# Changes to a nanobody against a Vampirovibrio pentapeptide repeat-containing protein

The binder covers a helical stretch and the neighbouring loops near the C-terminal end of the target, a pentapeptide repeat-containing protein from Vampirovibrio (possibly one domain of it). All structures and binding outcomes here come from computation, not laboratory measurement.

Target sequence: MADSHALNLIQEERYLEFNNYVDNAGGVVDLTGAHLRAYDLRKFKLQKADLSGAYLRSADLRSLDLSLARLDGASMKEAKVSGVLFPRYLSAQEIQLSLTFGTRLRADLQLMSLE

Starting nanobody (VHH): QVQLVESGGGSVQAGGSLRLSCAASGNLSSDYLLGWFRQAPGKEREGVAALFLRDGSTYYADSVKGRFTVSLDNAKNTVYLQMNSLKPEDTALYYCAALVLRLDDRGRLYPTYDYWGQGTQVTVSA

Predicted structure:
């Protein structure tokens, strides 16, 4: 269940308040299963966000650092992803499939073992 | 440089079949996905079917599963879309595309170049 306060701040575009809230929590935030379709997420600190199962269709993620985020089970059909830093456990093919067809992202267990 | 040219569109009655072709001029690396997309009037473009060059795996939108088949003829450098059991809802301008997503060692997207065809019209009458 997503943090309803954090989600409300995103939906109201209150990125300064969101970022302070997240900084006070050590960078983590629960956005699991969050409905974030078409939101502009570029100004939000999401580096360590739990976005597992999130709905990111058409969301603007450009230039975000998501390297420490959880994105397994998220879907991002037609999301804007130019310049994104993805977690290393997601293969390029899995990302491309989600962008094209909206499939749920699946972690690549082999890539997870290449630490 | 790659150019993609679609052909095979036309008009057909519901329940009929069409086979679209997409001839690619030039070389595509194995990182490319060859996909079919469609756009109906007043609607957003949507992905229909894809074939990944690296392993030949395919994917289909739910609306076309079981009715459409994507395939590749390497000798002719041509990707096909076999469309069976056509419905009026399949009416659209169909595009072939070659798309690529490349990540650096850290997982950051590289700038890449995608290629798109001009489109071929498919019209399915009731």
């Amino acid at each position: 269940m997503a943090d309803s306060h954090a989600l409300n701040l995103i939906q109201e575009e209150r990125y300064l308040e969101f970022n302070n809230y997240v900084d006070n929590a050590g960078g983590v935030v629960d956005l699991t299963g969050a409905h974030l379709r078409a939101y502009d997420l570029r100004k939000f600190k999401l580096q360590k966000a739990d976005l597992s199962g999130a709905y990111l269709r058409s969301a603007d993620l450009r230039s975000l650092d998501l390297s420490l985020a959880r994105l397994d089970g998220a879907s991002m059909k037609e999301a804007k992803v130019s310049g994104v830093l993805f977690p290393r456990y997601l293969s390029a093919q899995e990302i491309q499939l989600s962008l094209t067809f909206g499939t749920r992202l699946r972690a690549d267990l082999q890539l997870m073992s290449l630490e | 440089q790659v150019q993609l040219v679609e052909s095979g569109g036309g008009s057909v009655q519901a329940g009929g079949s069409l086979r679209l072709s997409c001839a690619a001029s030039g070389n595509l690396s194995s990182d490319y996905l060859l996909g079919w997309f469609r756009q109906a009037p007043g609607k957003e473009r949507e992905g229909v079917a894809a074939l990944f060059l690296r392993d030949g795996s395919t994917y289909y939108a739910d609306s076309v599963k079981g009715r459409f088949t994507v395939s590749l003829d390497n000798a002719k450098n041509t990707v096909y879309l076999q469309m069976n059991s056509l419905k009026p809802e399949d009416t659209a301008l169909y595009y072939c595309a070659a798309l690529v997503l490349r990540l650096d060692d850290r997982g950051r997207l590289y700038p890449t170049y995608d290629y798109w065809g001009q489109g071929t019209q498919v019209t399915v009458s009731a």

Both chains are numbered sequentially, without an antibody numbering scheme. Every change is in the binder, and each trial builds on the running best, initially the starting design.

## Trial 1: A50->L + Y59->R + D105->F

Against the target, A50->L + Y59->R + D105->F makes for a much worse predicted binder, with no reliable placement. Beforehand, A50 in CDR2 meets target F101, Y59 covers target L97, F101 and T103, and D105 in CDR3 grazes target R88. Added bulk and charge may disturb the hydrophobic patch around F101, though no change is isolated.

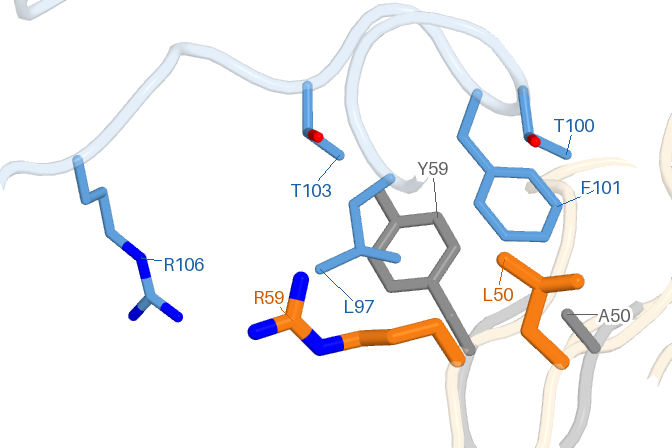
Y59->R and A50->L near target L97, T100, F101, T103 and R106, with old side chains gray, new ones orange and target residues blue. Here and below, any dashes link polar atoms that lie close in one sampled model; only those that persist from model to model count as bonds in the text.

## Trial 2: L99->A + R108->N

L99->A + R108->N is worth a look because it sharply impairs predicted binding, leaving no dependable pose. In the running best, CDR3 residue L99 brushes target Q96 and T100, while R108 hydrogen-bonds to the backbone of target G83 and rests against L85. Both replacements are shorter, so lost reach or weaker loop support may be responsible.

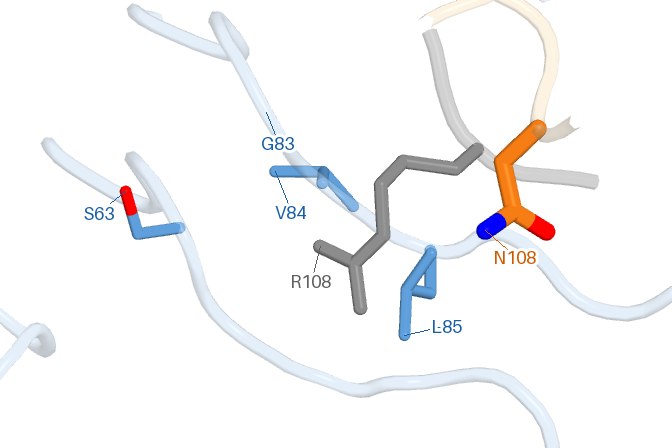
R108->N beside target S63, G83, V84 and L85.

## Trial 3: F52->L + L109->I

Predicted binding, given F52->L + L109->I, stays about level. In CDR2, L52 keeps contact with target Q93 but loses L97. In CDR3, I109 retains the contact with target V81 and the backbone hydrogen bond to V84, and adds F86. Binder L33 gains target T100, while S57 loses its bond to Q93 and Y59 leaves target T103. Gains and losses appear to cancel.

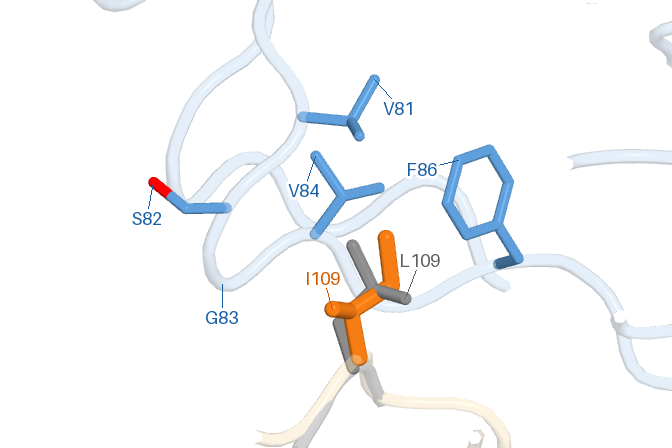
L109->I among target V81, S82, G83, V84 and F86.

## Trial 4: F52->I + L109->V

With F52->I + L109->V, the binder is predicted to be tighter and becomes the running best. I52 holds both target Q93 and L97, as phenylalanine does. V109 keeps the backbone bond to target V84 and now nestles against V84 and F86 as well as V81, while binder R108 closes on target G83. The S57 bond and the Y59 contact with target T103 again disappear. Compact, β-branched valine plausibly suits this strand-like pairing, although I52 may share the credit.

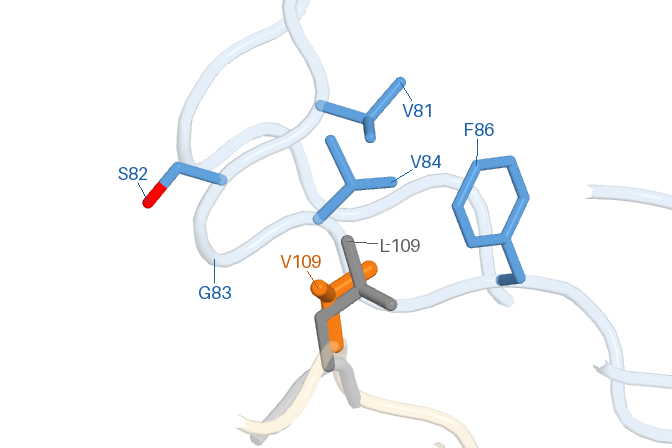
L109->V among target V81, S82, G83, V84 and F86.

## Trial 5: Y59->H + G107->R + R108->Q

Against the target, Y59->H + G107->R + R108->Q leaves the computed binding essentially unchanged, and is not kept. H59 still covers target L97 and F101, and Q108 preserves arginine's contacts with G83 and L85. In CDR3, R107 keeps glycine's backbone bond to target F86, adding contact with R88 and a bond to the L90 backbone. Binder L33 and L99 engage target Q96, but L103 loses I95, perhaps offsetting the gains.

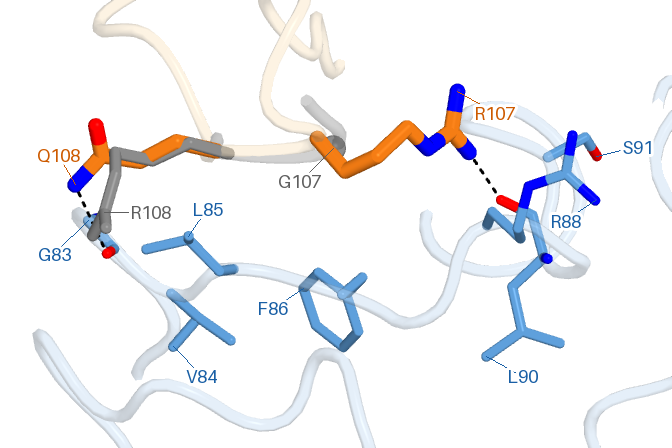
G107->R and R108->Q beside target G83, V84, L85, F86, R88, L90 and S91.

## Trial 6: V100->I + D105->L

V100->I + D105->L leaves modelled binding about where it is, so the running best stands. Before and after, these CDR3 positions only skim target Q96 and R88, respectively. The extra hydrophobic surface probably finds little to bury against.

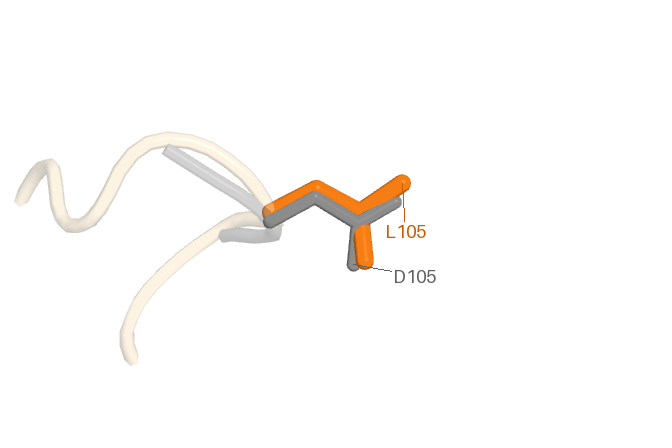
D105->L, with no target residue near enough to be drawn.

## Trial 7: D55->T + L99->Q

Predicted binding, given D55->T + L99->Q, drops steeply. T55 in CDR2 loses aspartate's faint contact with target Q93, while Q99 turns a light touch into a hydrogen bond with target T100. Binder D31, L33 and Y59 also gain contacts, though V109 loosens against target V84. The contacts do not explain so large a fall. Since L99->A also accompanies a large loss, leucine may support the binder's own structure.

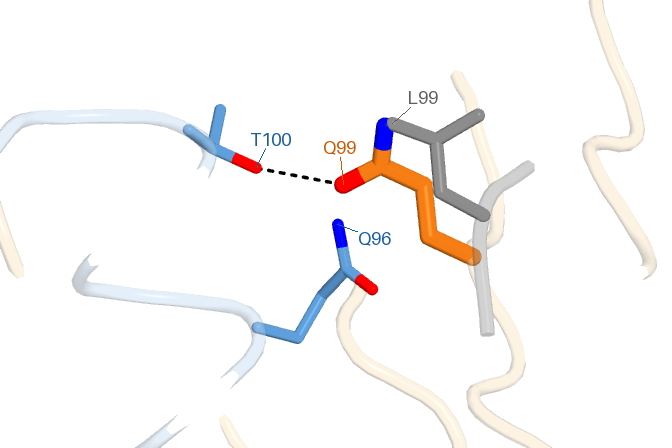
L99->Q beside target Q96 and T100.

## Trial 8: Y32->N + G107->N + Y110->Q

Y32->N + G107->N + Y110->Q is expected to bind more tightly than the running best, and replaces it. N107 keeps the backbone bond to target F86, adds hydrogen bonds to the P87 and L90 backbones, and lies against R88. Binder L103 loses target I95. Positions 32 in CDR1 and 110 in CDR3 make no lasting target contact before or after. An amide suits exposed backbone groups, making N107 the likeliest contributor, though it is not tested alone.

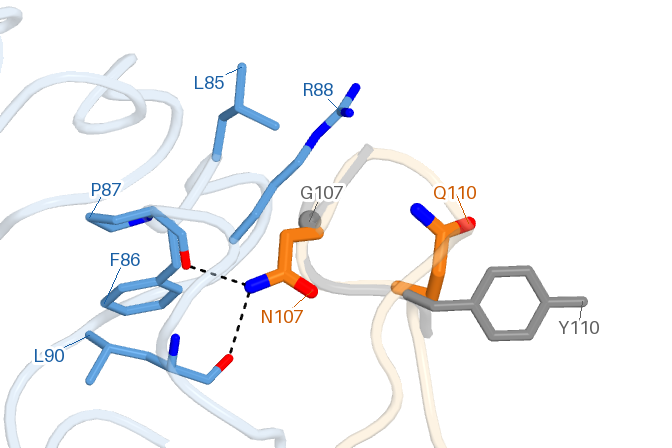
G107->N and Y110->Q, shown with target L85, F86, P87, R88 and L90.

## Trial 9: D31->I + V100->R

Against the target, D31->I + V100->R makes for a better predicted binder, and both changes are carried forward. Position 31 in CDR1 still has no stable contact, and R100, like valine, only grazes target Q96. The gains lie with their neighbours: binder N32 and L99 settle against target Q96, and L33 against L97. The effect may be indirect, through how the loops sit on the helix.

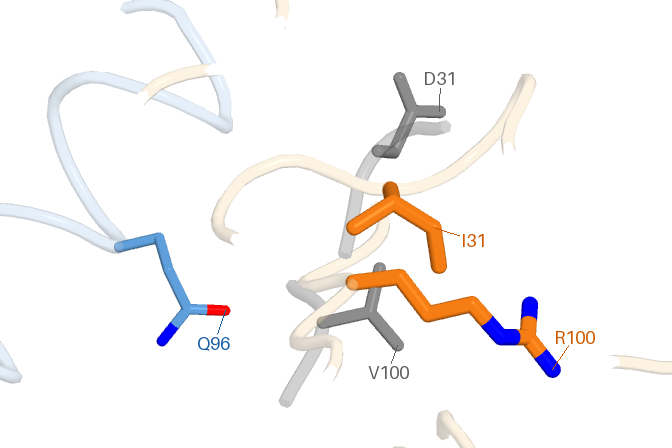
V100->R and D31->I, shown with target Q96.

## Trial 10: Y59->F + N107->S

Y59->F + N107->S deserves attention because it greatly impairs predicted binding. F59 retains target L97 and F101 and adds T103. S107, however, loses asparagine's hold on target F86, P87, R88 and L90, merely brushing V84 and L85. The binder shifts, and N32 and L33 leave target Q96. This points to position 107, but a shorter side chain cannot be the whole reason, since glycine maintains the F86 bond.

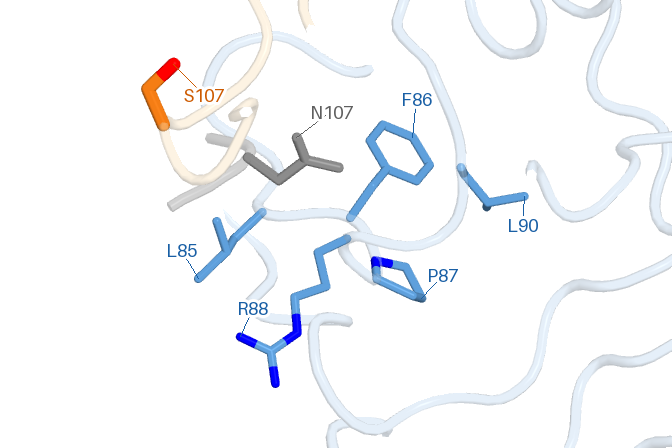
N107->S beside target L85, F86, P87, R88 and L90.

## Trial 11: N32->Q + R54->N

Computed binding, given N32->Q + R54->N, holds roughly level, and neither change is kept. Q32 retains target Q93 but loses Q96, while N54 in CDR2 replaces arginine's packing against Q93 with a hydrogen bond. Binder L101 loses a backbone bond to target Q96, and L103 loses its contact in the running best with I95. The new polar contact may just compensate.

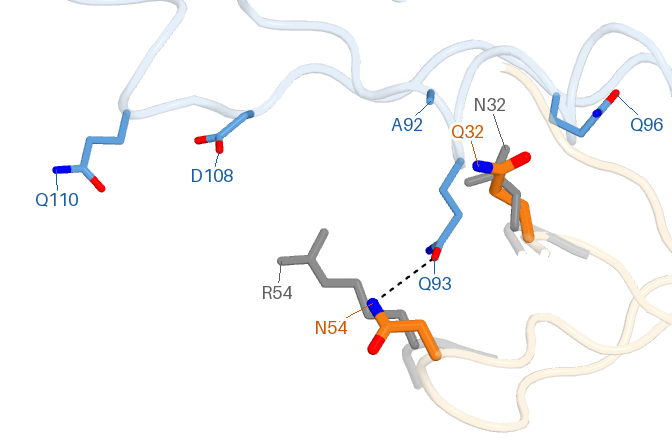
N32->Q and R54->N near target A92, Q93, Q96, D108 and Q110.

## Trial 12: L103->G + N107->D

With L103->G + N107->D, the binder is predicted to be far looser than the running best. Glycine removes the CDR3 side chain covering target A92 and I95, and D107 keeps none of asparagine's contacts. The pose moves, taking binder N32 and L33 off target Q96. Aspartate resembles asparagine in shape, but its side chain cannot donate hydrogen bonds to backbone carbonyls. Either change could drive the loss.

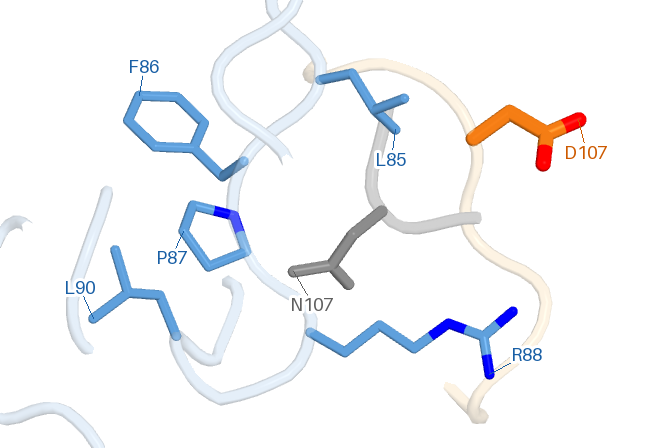
N107->D beside target L85, F86, P87, R88 and L90.

## Trial 13: R100->H + L101->N + N107->I

Against the target, R100->H + L101->N + N107->I makes for a much weaker modelled binder. H100 loses its slight contact with target Q96. N101 gives up leucine's packing against target A92, I95 and Q96, along with the backbone bond to Q96, and I107 only skims L85. The binder is displaced, probably because CDR3 loses its grip on helix and loop together.

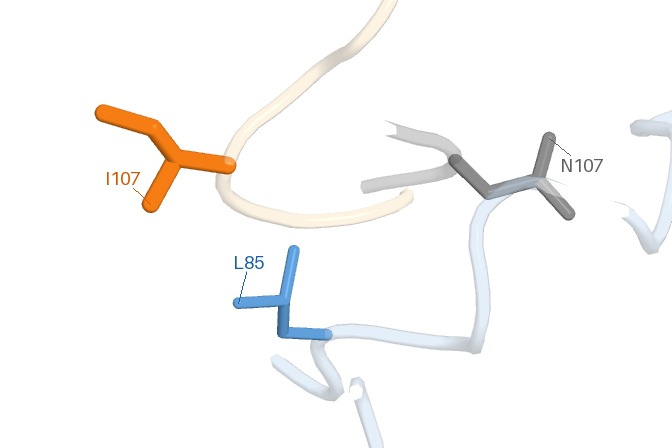
N107->I near target L85, with the old binder overlaid on the new pose.

## Trial 14: A50->V + Y59->L + R108->W

A50->V + Y59->L + R108->W severely impairs predicted binding, and no trustworthy complex emerges. The original residues meet target F101 (A50), L97 and F101 (Y59), and G83 and L85 (R108). Valine may crowd F101, leucine lacks a flat ring, and tryptophan may fit poorly beside the loop, but their effects cannot be separated.

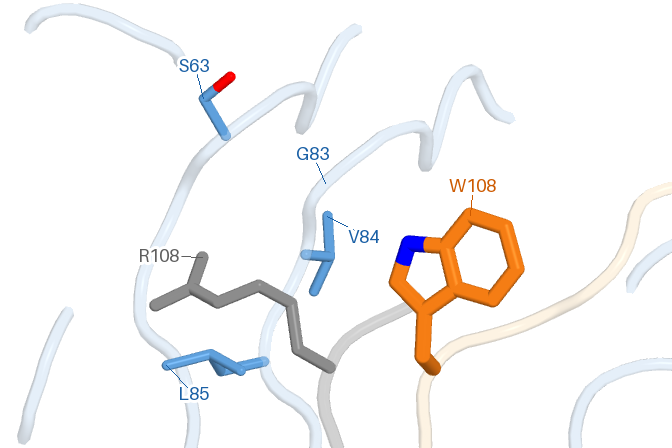
R108->W beside target S63, G83, V84 and L85.

## Trial 15: A50->S + L103->Y + N107->E

Predicted binding, given A50->S + L103->Y + N107->E, falls sharply. S50 still meets target F101, but Y103 keeps only A92, losing I95. E107 forfeits asparagine's hydrogen bonds and just brushes target V84, L85 and R88. Binder R108 gains target S63 and V84, while N32 and L101 lose Q96. A poorer CDR3 fit is the likely cause, with no sign that nearby R88 rewards an acid.

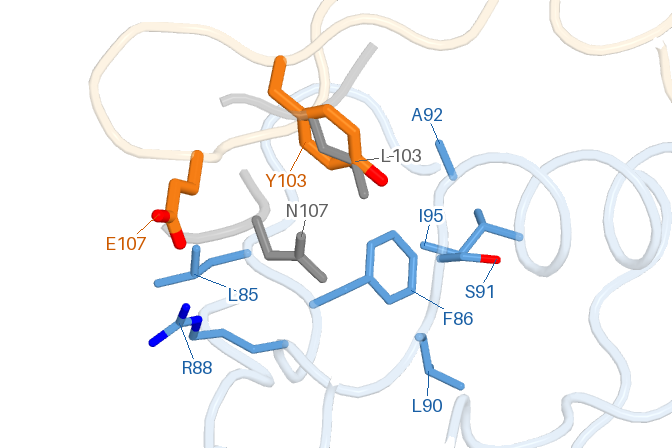
N107->E and L103->Y beside target L85, F86, R88, L90, S91, A92 and I95.

## The final design

The overall best comes from trial 9 and carries D31->I + Y32->N + F52->I + V100->R + G107->N + L109->V + Y110->Q. It is predicted to bind far better than the start, with a confidently modelled interface.

Final sequence: QVQLVESGGGSVQAGGSLRLSCAASGNLSSINLLGWFRQAPGKEREGVAALILRDGSTYYADSVKGRFTVSLDNAKNTVYLQMNSLKPEDTALYYCAALRLRLDDRNRVQPTYDYWGQGTQVTVSA

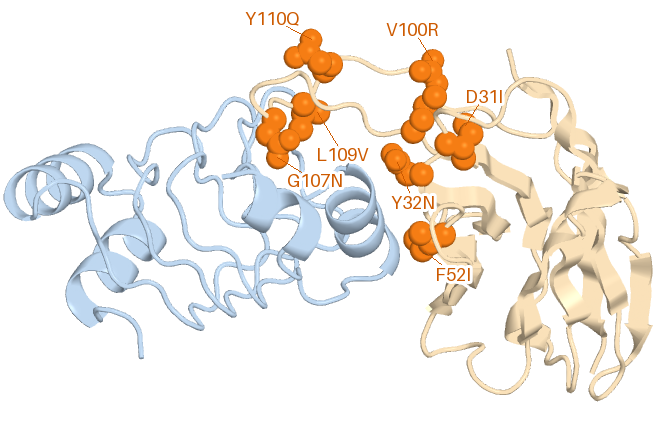
The final complex, with the target pale blue, the binder pale orange and side chains that differ from the start as orange spheres.

## What the target wants from a binder

Along the target loop from V81 to L90, the predictions favor backbone pairing through CDR3. The preferred binder residues are a compact valine at 109, a long polar side chain at 108 (arginine, with glutamine tolerated) and asparagine at 107, where glycine and arginine also preserve the bond to target F86.

On the helix, they favor binder leucines at 101 and 103 over target A92 and I95, with N32, L33 and L99 around target Q96. Binder I52 spans target Q93 and L97, while a small A50 and a ring at 59 cover target F101. Binder I31 and R100 seem to help indirectly.

The predictions argue against serine, isoleucine or acids at binder position 107, extra bulk at 50, and replacing the leucines at 99, 101 or 103. Each caution rests on combined changes, so the individual contributions remain uncertain.